# Substitutions in a minibinder against Fe2+ transport system protein A

The target is Fe2+ transport system protein A from Hydrogenophilus thermoluteolus.

Target sequence: MIAVTQTHRSVEPSVEQTTQPLWQLAQGASAILAAIEGSDAERLRLLHLGFLPGRRVRMAHHRANHCVVQVGCSRYALAKAVADRIQVVILAGGNEERQ

Starting minibinder: DPEEDRLVLIKVGGVYYRLIPESQDGIISANYSPDLSKRRREAILRAIRRLAVRAAAQGRPELAELLEVLYEDIREEFEREAREEARRRQ

Every structure here is computed, and every statement about binding is inferred from those predictions rather than from an experiment.

## Helix 2 and the loop after strand 3

Design 1 makes V69I and L70R in the binder's helix 2, a predicted loss against the starting design, which serves as the reference. There, V69 rests against target R63 and V68, while L70 only grazes target V68 and A77. The new design cannot be placed on the target with confidence. Extra bulk or a positive charge near the target's arginines could be responsible, but the pair cannot be separated.

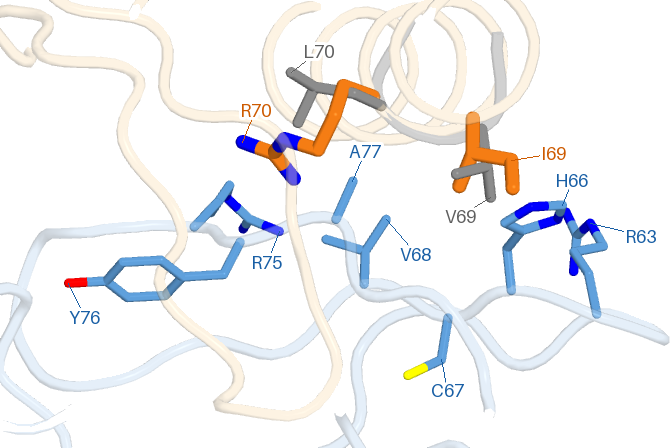
V69I and L70R laid onto the earlier pose near target R63, V68 and A77, with old side chains gray, new ones orange and target residues blue. Throughout, dashed lines are the polar contacts of just the one model drawn; a bond that most other predictions lack is treated as absent in the text.

Design 2 carries Y32R, and its predicted effect is negative. The binder's loop tyrosine makes only faint contact with target C73 and R75, yet with arginine no reliable pose emerges. Repulsion from target R75 is a plausible cause.

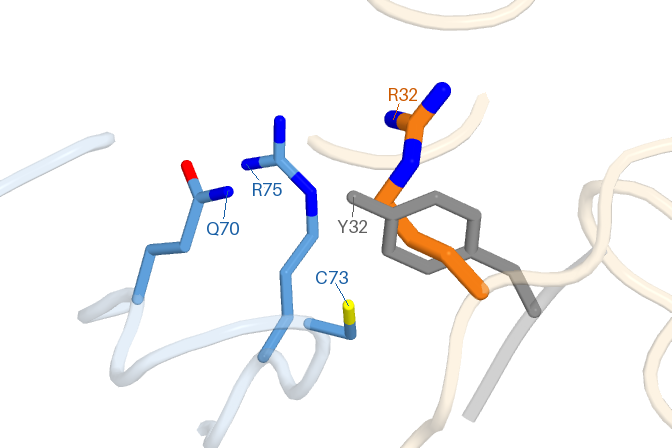
Y32R with target Q70, C73 and R75.

Design 3 pairs A30S with V69M for a predicted loss. Binder A30, in strand 3, forms a backbone hydrogen bond with target R75, and the variant has no dependable pose. Serine could make the same bond, so suspicion falls on fitting a long methionine against target R63 and V68, though neither substitution is tested alone.

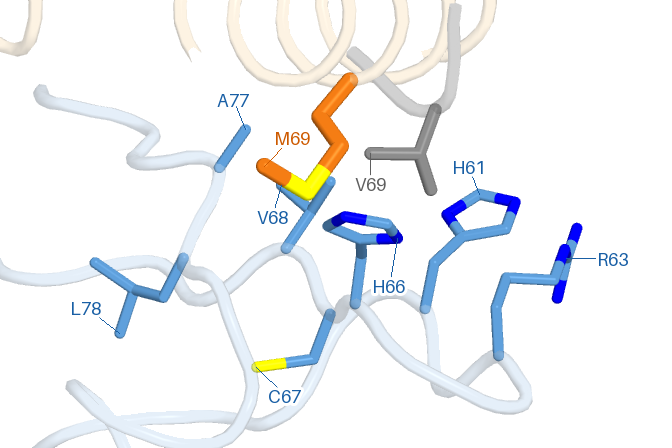
V69M laid onto the earlier pose, near target R63, H66 and V68.

## Contacts with the target's helices and sheet

Design 4 shortens a strand 3 side chain with I27V, and the predicted effect is neutral. The isoleucine lies in a hydrophobic patch formed by target L46, L49, L78 and V82. Valine keeps L78 and V82 but no longer reaches L46 or L49, suggesting that partial coverage suffices. The reference stays.

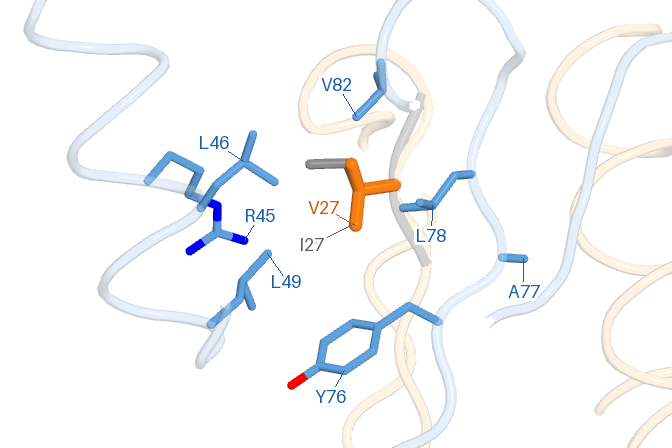
I27V among target L46, L49, L78 and V82.

With D73I, design 5 gives a predicted loss. The aspartate in binder helix 2 hydrogen-bonds to target H61, forms a salt bridge with target R75, and lies against both and target V68. With isoleucine the placement becomes uncertain. A bulky, nonpolar side chain probably fits this largely polar site poorly.

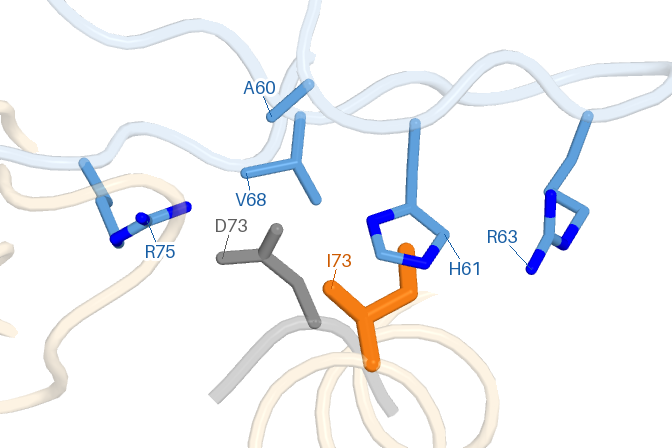
D73I laid onto the earlier pose, near target H61, V68 and R75.

Design 6 combines D25N, L66G and E72D with no appreciable predicted change, and is not kept. Binder loop position 25 gives up its salt bridge and packing with target R45. In helix 2, glycine retains little of leucine's contact with target H66, A77 and L78, while D72 preserves the salt bridge to target R63. New packing may compensate: binder I28 meets target A77, and binder V69 meets target H66.

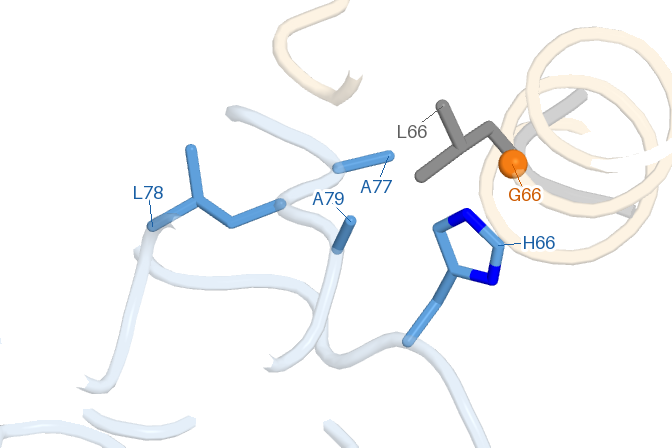
L66G with target H66, A77 and L78.

Design 7 makes D25H alone, a predicted gain. Histidine still lies against target R45 but replaces the salt bridge with a hydrogen bond. Its flat, polar ring may suit the arginine's planar end, and a negative charge appears unnecessary here. This design becomes the reference.

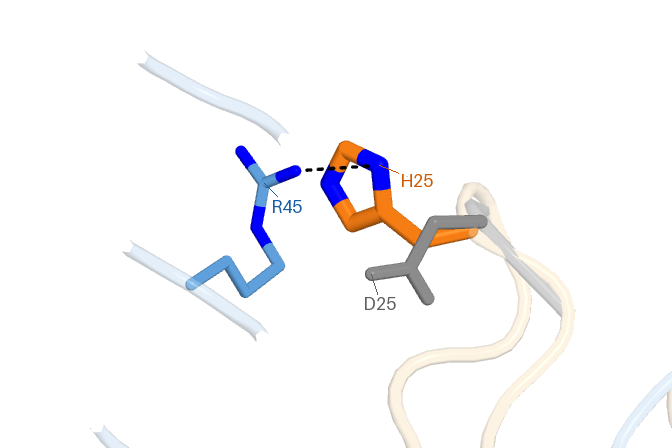
D25H beside target R45.

Design 8 brings together I27L, E65S and E77P, and the predicted loss is large. In the reference, binder I27 covers the hydrophobic patch, E65 touches target H66, and E77 forms a salt bridge with target R75. The variant yields no trustworthy complex. Proline lacks the backbone NH that a helix needs and may distort helix 2, although the other substitutions could contribute.

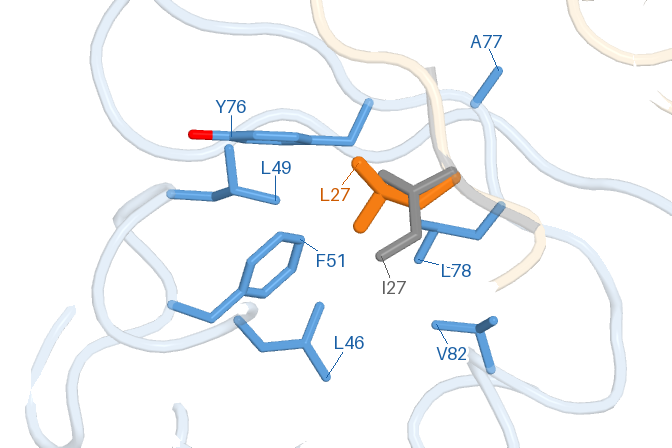
I27L with target L46, L49, L78 and V82.

## Strand 3 and its neighbors

For design 9, N31T with E77D, the predicted effect is positive. Binder T31 keeps asparagine's hydrogen bond to target S74 and adds packing against target C73, while binder D77 maintains the contacts with target R75. Threonine also favors strands, making it the likelier contributor, but it is not isolated. Both enter the reference.

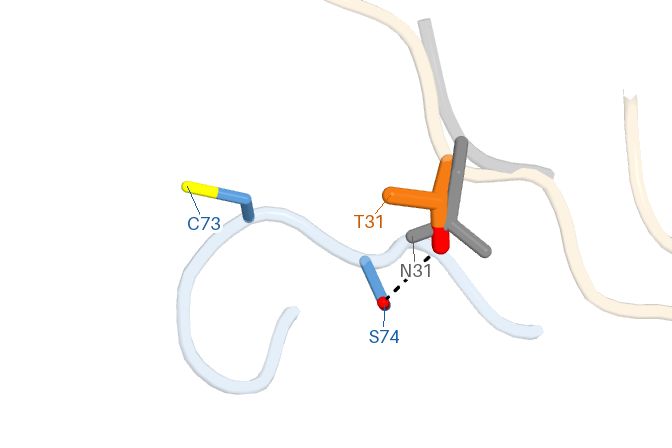
N31T beside target C73 and S74.

Design 10 adds S29Q and A30L, bringing a predicted gain. Serine only lies against target Y76. Glutamine does so too, and its longer reach lets it hydrogen-bond to target S74, Y76 and the backbone of L49. Binder L30 keeps the backbone bond to target R75. The new polar network is an attractive explanation, though leucine may help as well, and both are carried forward.

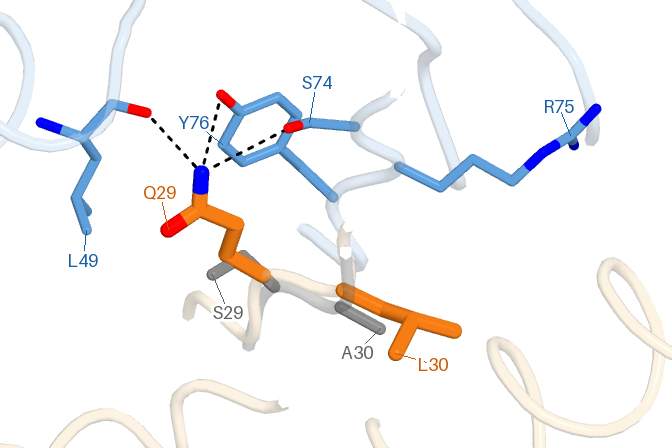
S29Q and A30L with target L49, S74, R75 and Y76.

I28V, E68T and D73S make up design 11, a predicted gain that becomes the reference. Binder V28 preserves the backbone bond to target A77, and binder position 68 has no lasting contact before or after. Binder S73 still nestles against target H61 and V68, but without aspartate's hydrogen bond to H61 or salt bridge to target R75. Binder D77 gains a salt bridge to target R58 and stops packing on R75, while binder H25 stops packing on target R45. These mixed changes do not clearly explain the gain, but beside design 5 they suggest that small size matters more than charge at position 73.

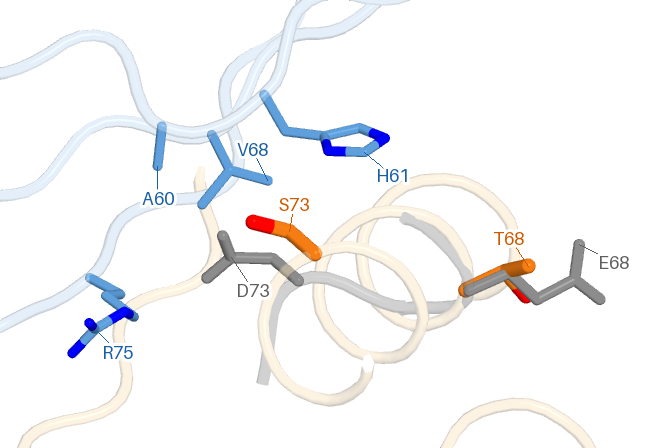
D73S and E68T with target H61, V68 and R75.

Design 12 introduces V28W, Q29I and S73L, with a strongly negative predicted effect. No convincing pose remains. Isoleucine cannot reproduce the side-chain hydrogen bonds of binder Q29, tryptophan may crowd the strand pairing at target A77, and leucine may overfill the space by target H61 and V68. Their shares are unknown.

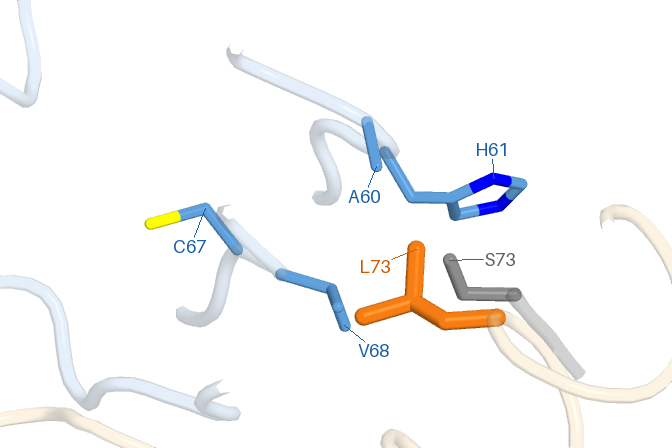
S73L laid onto the earlier pose, near target A60, H61 and V68.

Design 13, G26V, shows essentially no predicted gain or loss. Glycine's backbone bond to target A79 disappears, and valine only brushes target A77. Binder H25 now meets target A81 and V82, and binder L70 meets target V68, perhaps offsetting the missing bond. The reference keeps glycine.

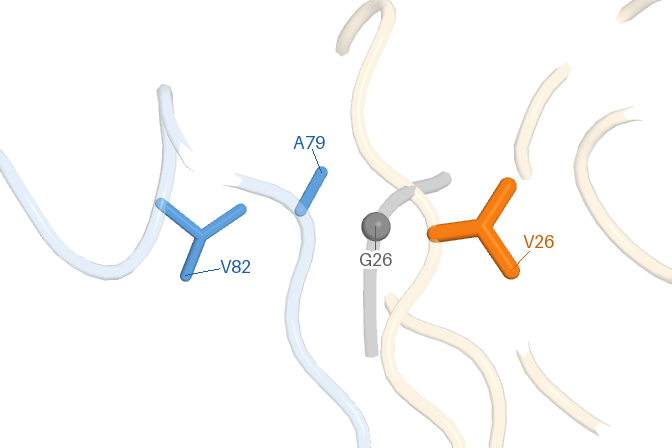
G26V near target A79 and V82.

## Helix 2 and strand 2

Design 14 makes L66D, a large predicted loss. The binder's leucine sits against target H66, A77 and L78, and with aspartate the complex is no longer confidently modelled. Because design 6 tolerates glycine here, the problem is probably a charge placed against a mostly nonpolar surface, more than the loss of leucine's packing.

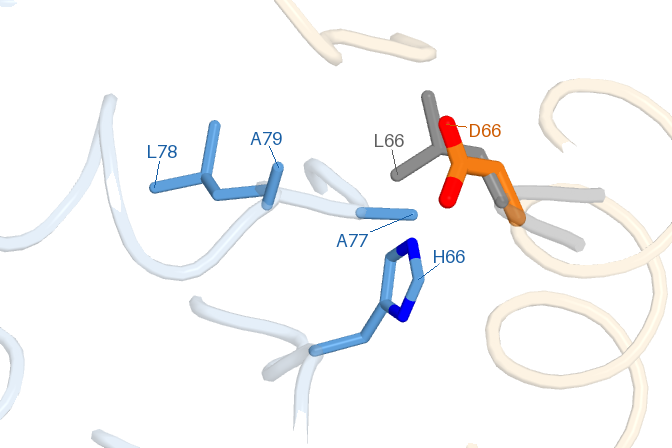
L66D with target H66, A77 and L78.

The predicted effect of I74L in design 15 is negligible. Either side chain on binder helix 2 rests against target R75, as might be expected of similarly sized hydrophobic residues. Binder H25 recovers its hydrogen bond and packing with target R45, but the reference is unchanged.

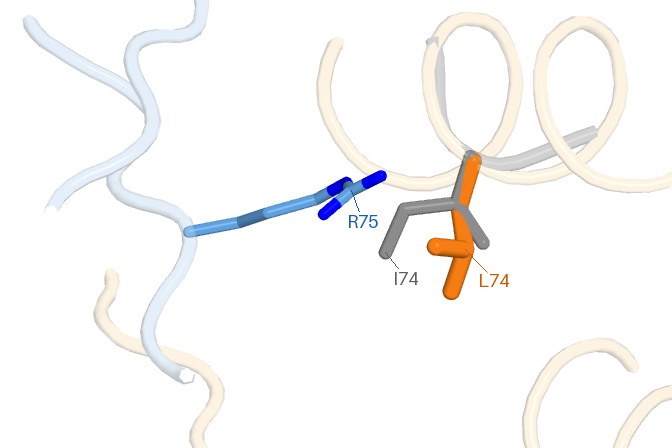
I74L beside target R75.

Design 16 places P21M in the binder's strand 2 and earns a predicted gain. Neither residue makes persistent contact with the target, and the added contact is elsewhere, between binder L70 and target R75. Removing proline may let the binder's sheet settle differently, but the contacts leave the cause open. M21 joins the reference.

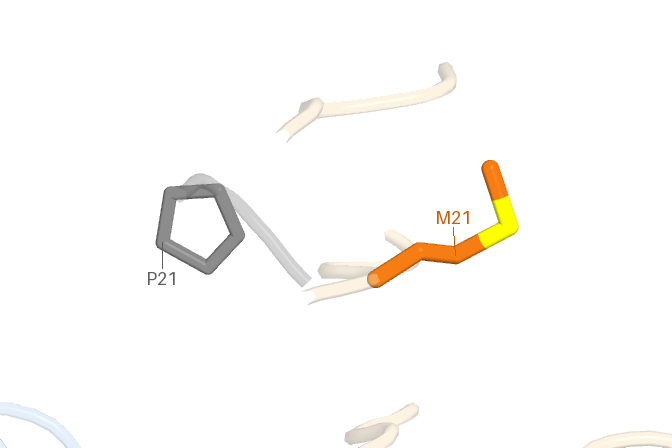
P21M, with the old binder laid onto the new pose and no target residue close enough to draw.

In design 17, L70H produces a predicted loss. Histidine keeps leucine's contact with target R75 and adds one with target A77, while binder I74 loses its hold on R75. A polar ring may suit this position less well than an aliphatic side chain, even though it touches more of the target.

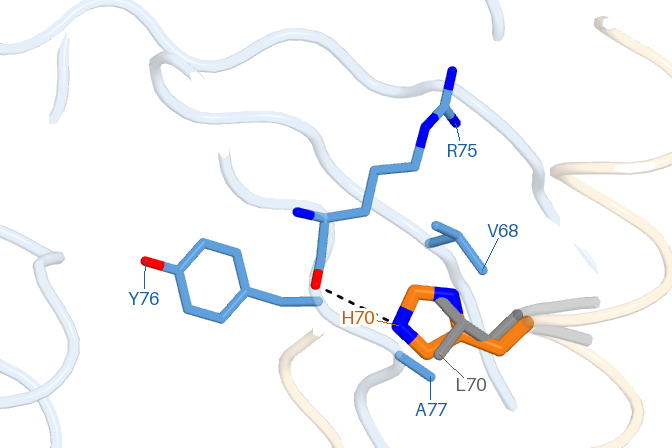
L70H with target V68, R75 and A77.

## The loops flanking strand 3

Design 18 combines Y32P, E65A and D77S, and the predicted effect is positive. By now binder Y32 has a backbone bond to target C73 and both hydrogen-bonds to and lies against target R75. Proline only skims C73, but neighboring binder S33 takes over both bonds. Binder A65 and S77 largely let go of target H66 and R75, respectively, ending that salt bridge. Binder E72 gains packing with target H61, and binder T31 loses it with target C73. Proline may hold the loop in a useful shape, though no substitution can be credited alone. All pass into the reference.

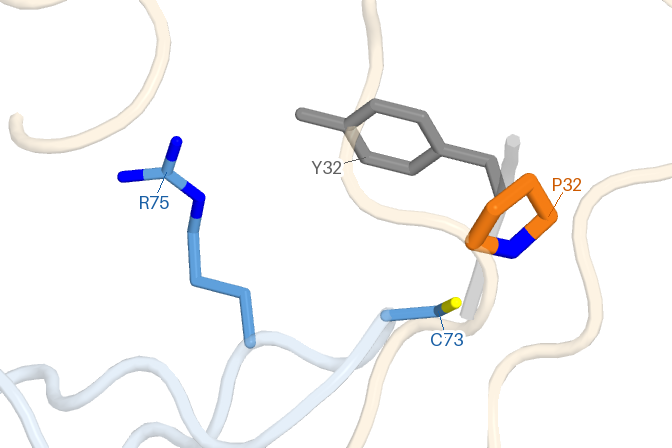
Y32P near target C73 and R75.

Design 19 installs H25W, V28F and Q29Y for a large predicted loss. Binder W25 adds target E42 to the contact with R45, and F28 keeps the backbone bond to target A77. Binder Y29 lies against target L49 and Y76 but makes none of glutamine's hydrogen bonds. The bonds from binder S33 also vanish, as does the packing of binder L70 on target R75. Binder S77 gains a hydrogen bond to R75, but binder R80 comes close to that like charge. Together, the aromatics seem to trade well-placed polar bonds for bulk.

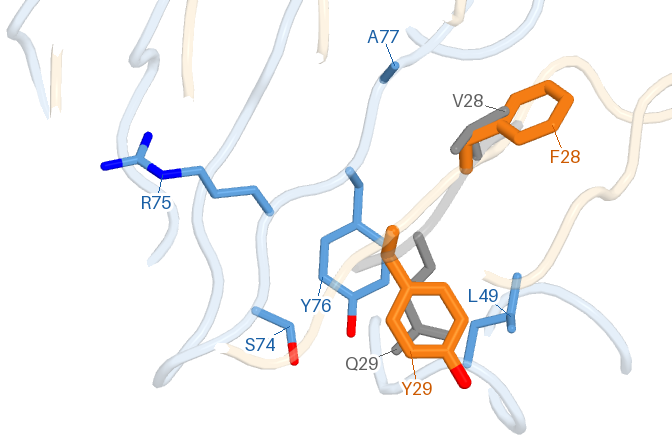
Q29Y and V28F with target L49, S74, Y76 and A77.

## What the target wants from a binder

Design 18 is the best overall, with a confidently modelled interface and a large predicted gain over the start. It carries P21M, D25H, I28V, S29Q, A30L, N31T, Y32P, E65A, E68T, D73S and D77S.

Final sequence: DPEEDRLVLIKVGGVYYRLIMESQHGIVQLTPSPDLSKRRREAILRAIRRLAVRAAAQGRPELAALLTVLYESIRESFEREAREEARRRQ

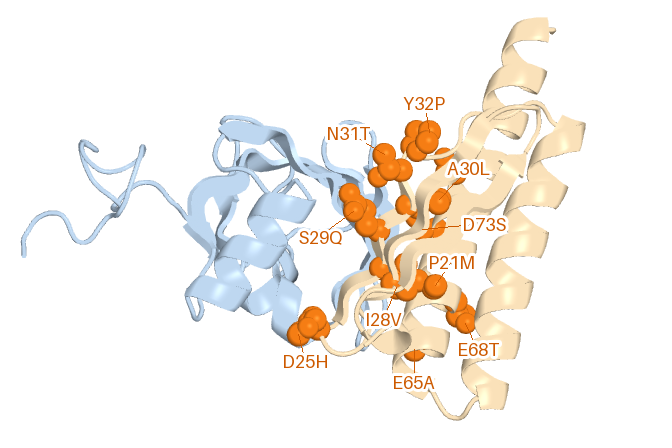
The final complex, with the target pale blue, the binder pale orange and side chains that differ from the start as orange spheres.

The predictions favor a binder that extends the target's sheet, with backbone bonds from binder positions 26, 28, 30 and 33 to target A79, A77, R75 and C73. Along this edge they favor histidine at 25 beside target R45, and isoleucine or valine at 27 on the hydrophobic patch. The improving combinations supply valine at 28, glutamine at 29 to bond with target L49, S74 and Y76, threonine at 31 for target S74, and proline at 32.

Helix 2 provides the other main contact surface. Here the favored design has leucine at 66, valine at 69, aliphatic residues at 70 and 74 against target R75, an acid at 72 for target R63, and a small polar residue at 73 by target H61 and V68. Salt bridges from binder positions 25, 73 and 77 appear dispensable.

The clearest things to avoid, each a predicted loss by itself, are aspartate at binder position 66, isoleucine at 73, histidine at 70 and arginine at 32. With less certainty, since they appear only in combinations, the predictions also disfavor aromatics at 28 and 29, residues larger than valine at 69, and proline at 77 in helix 2.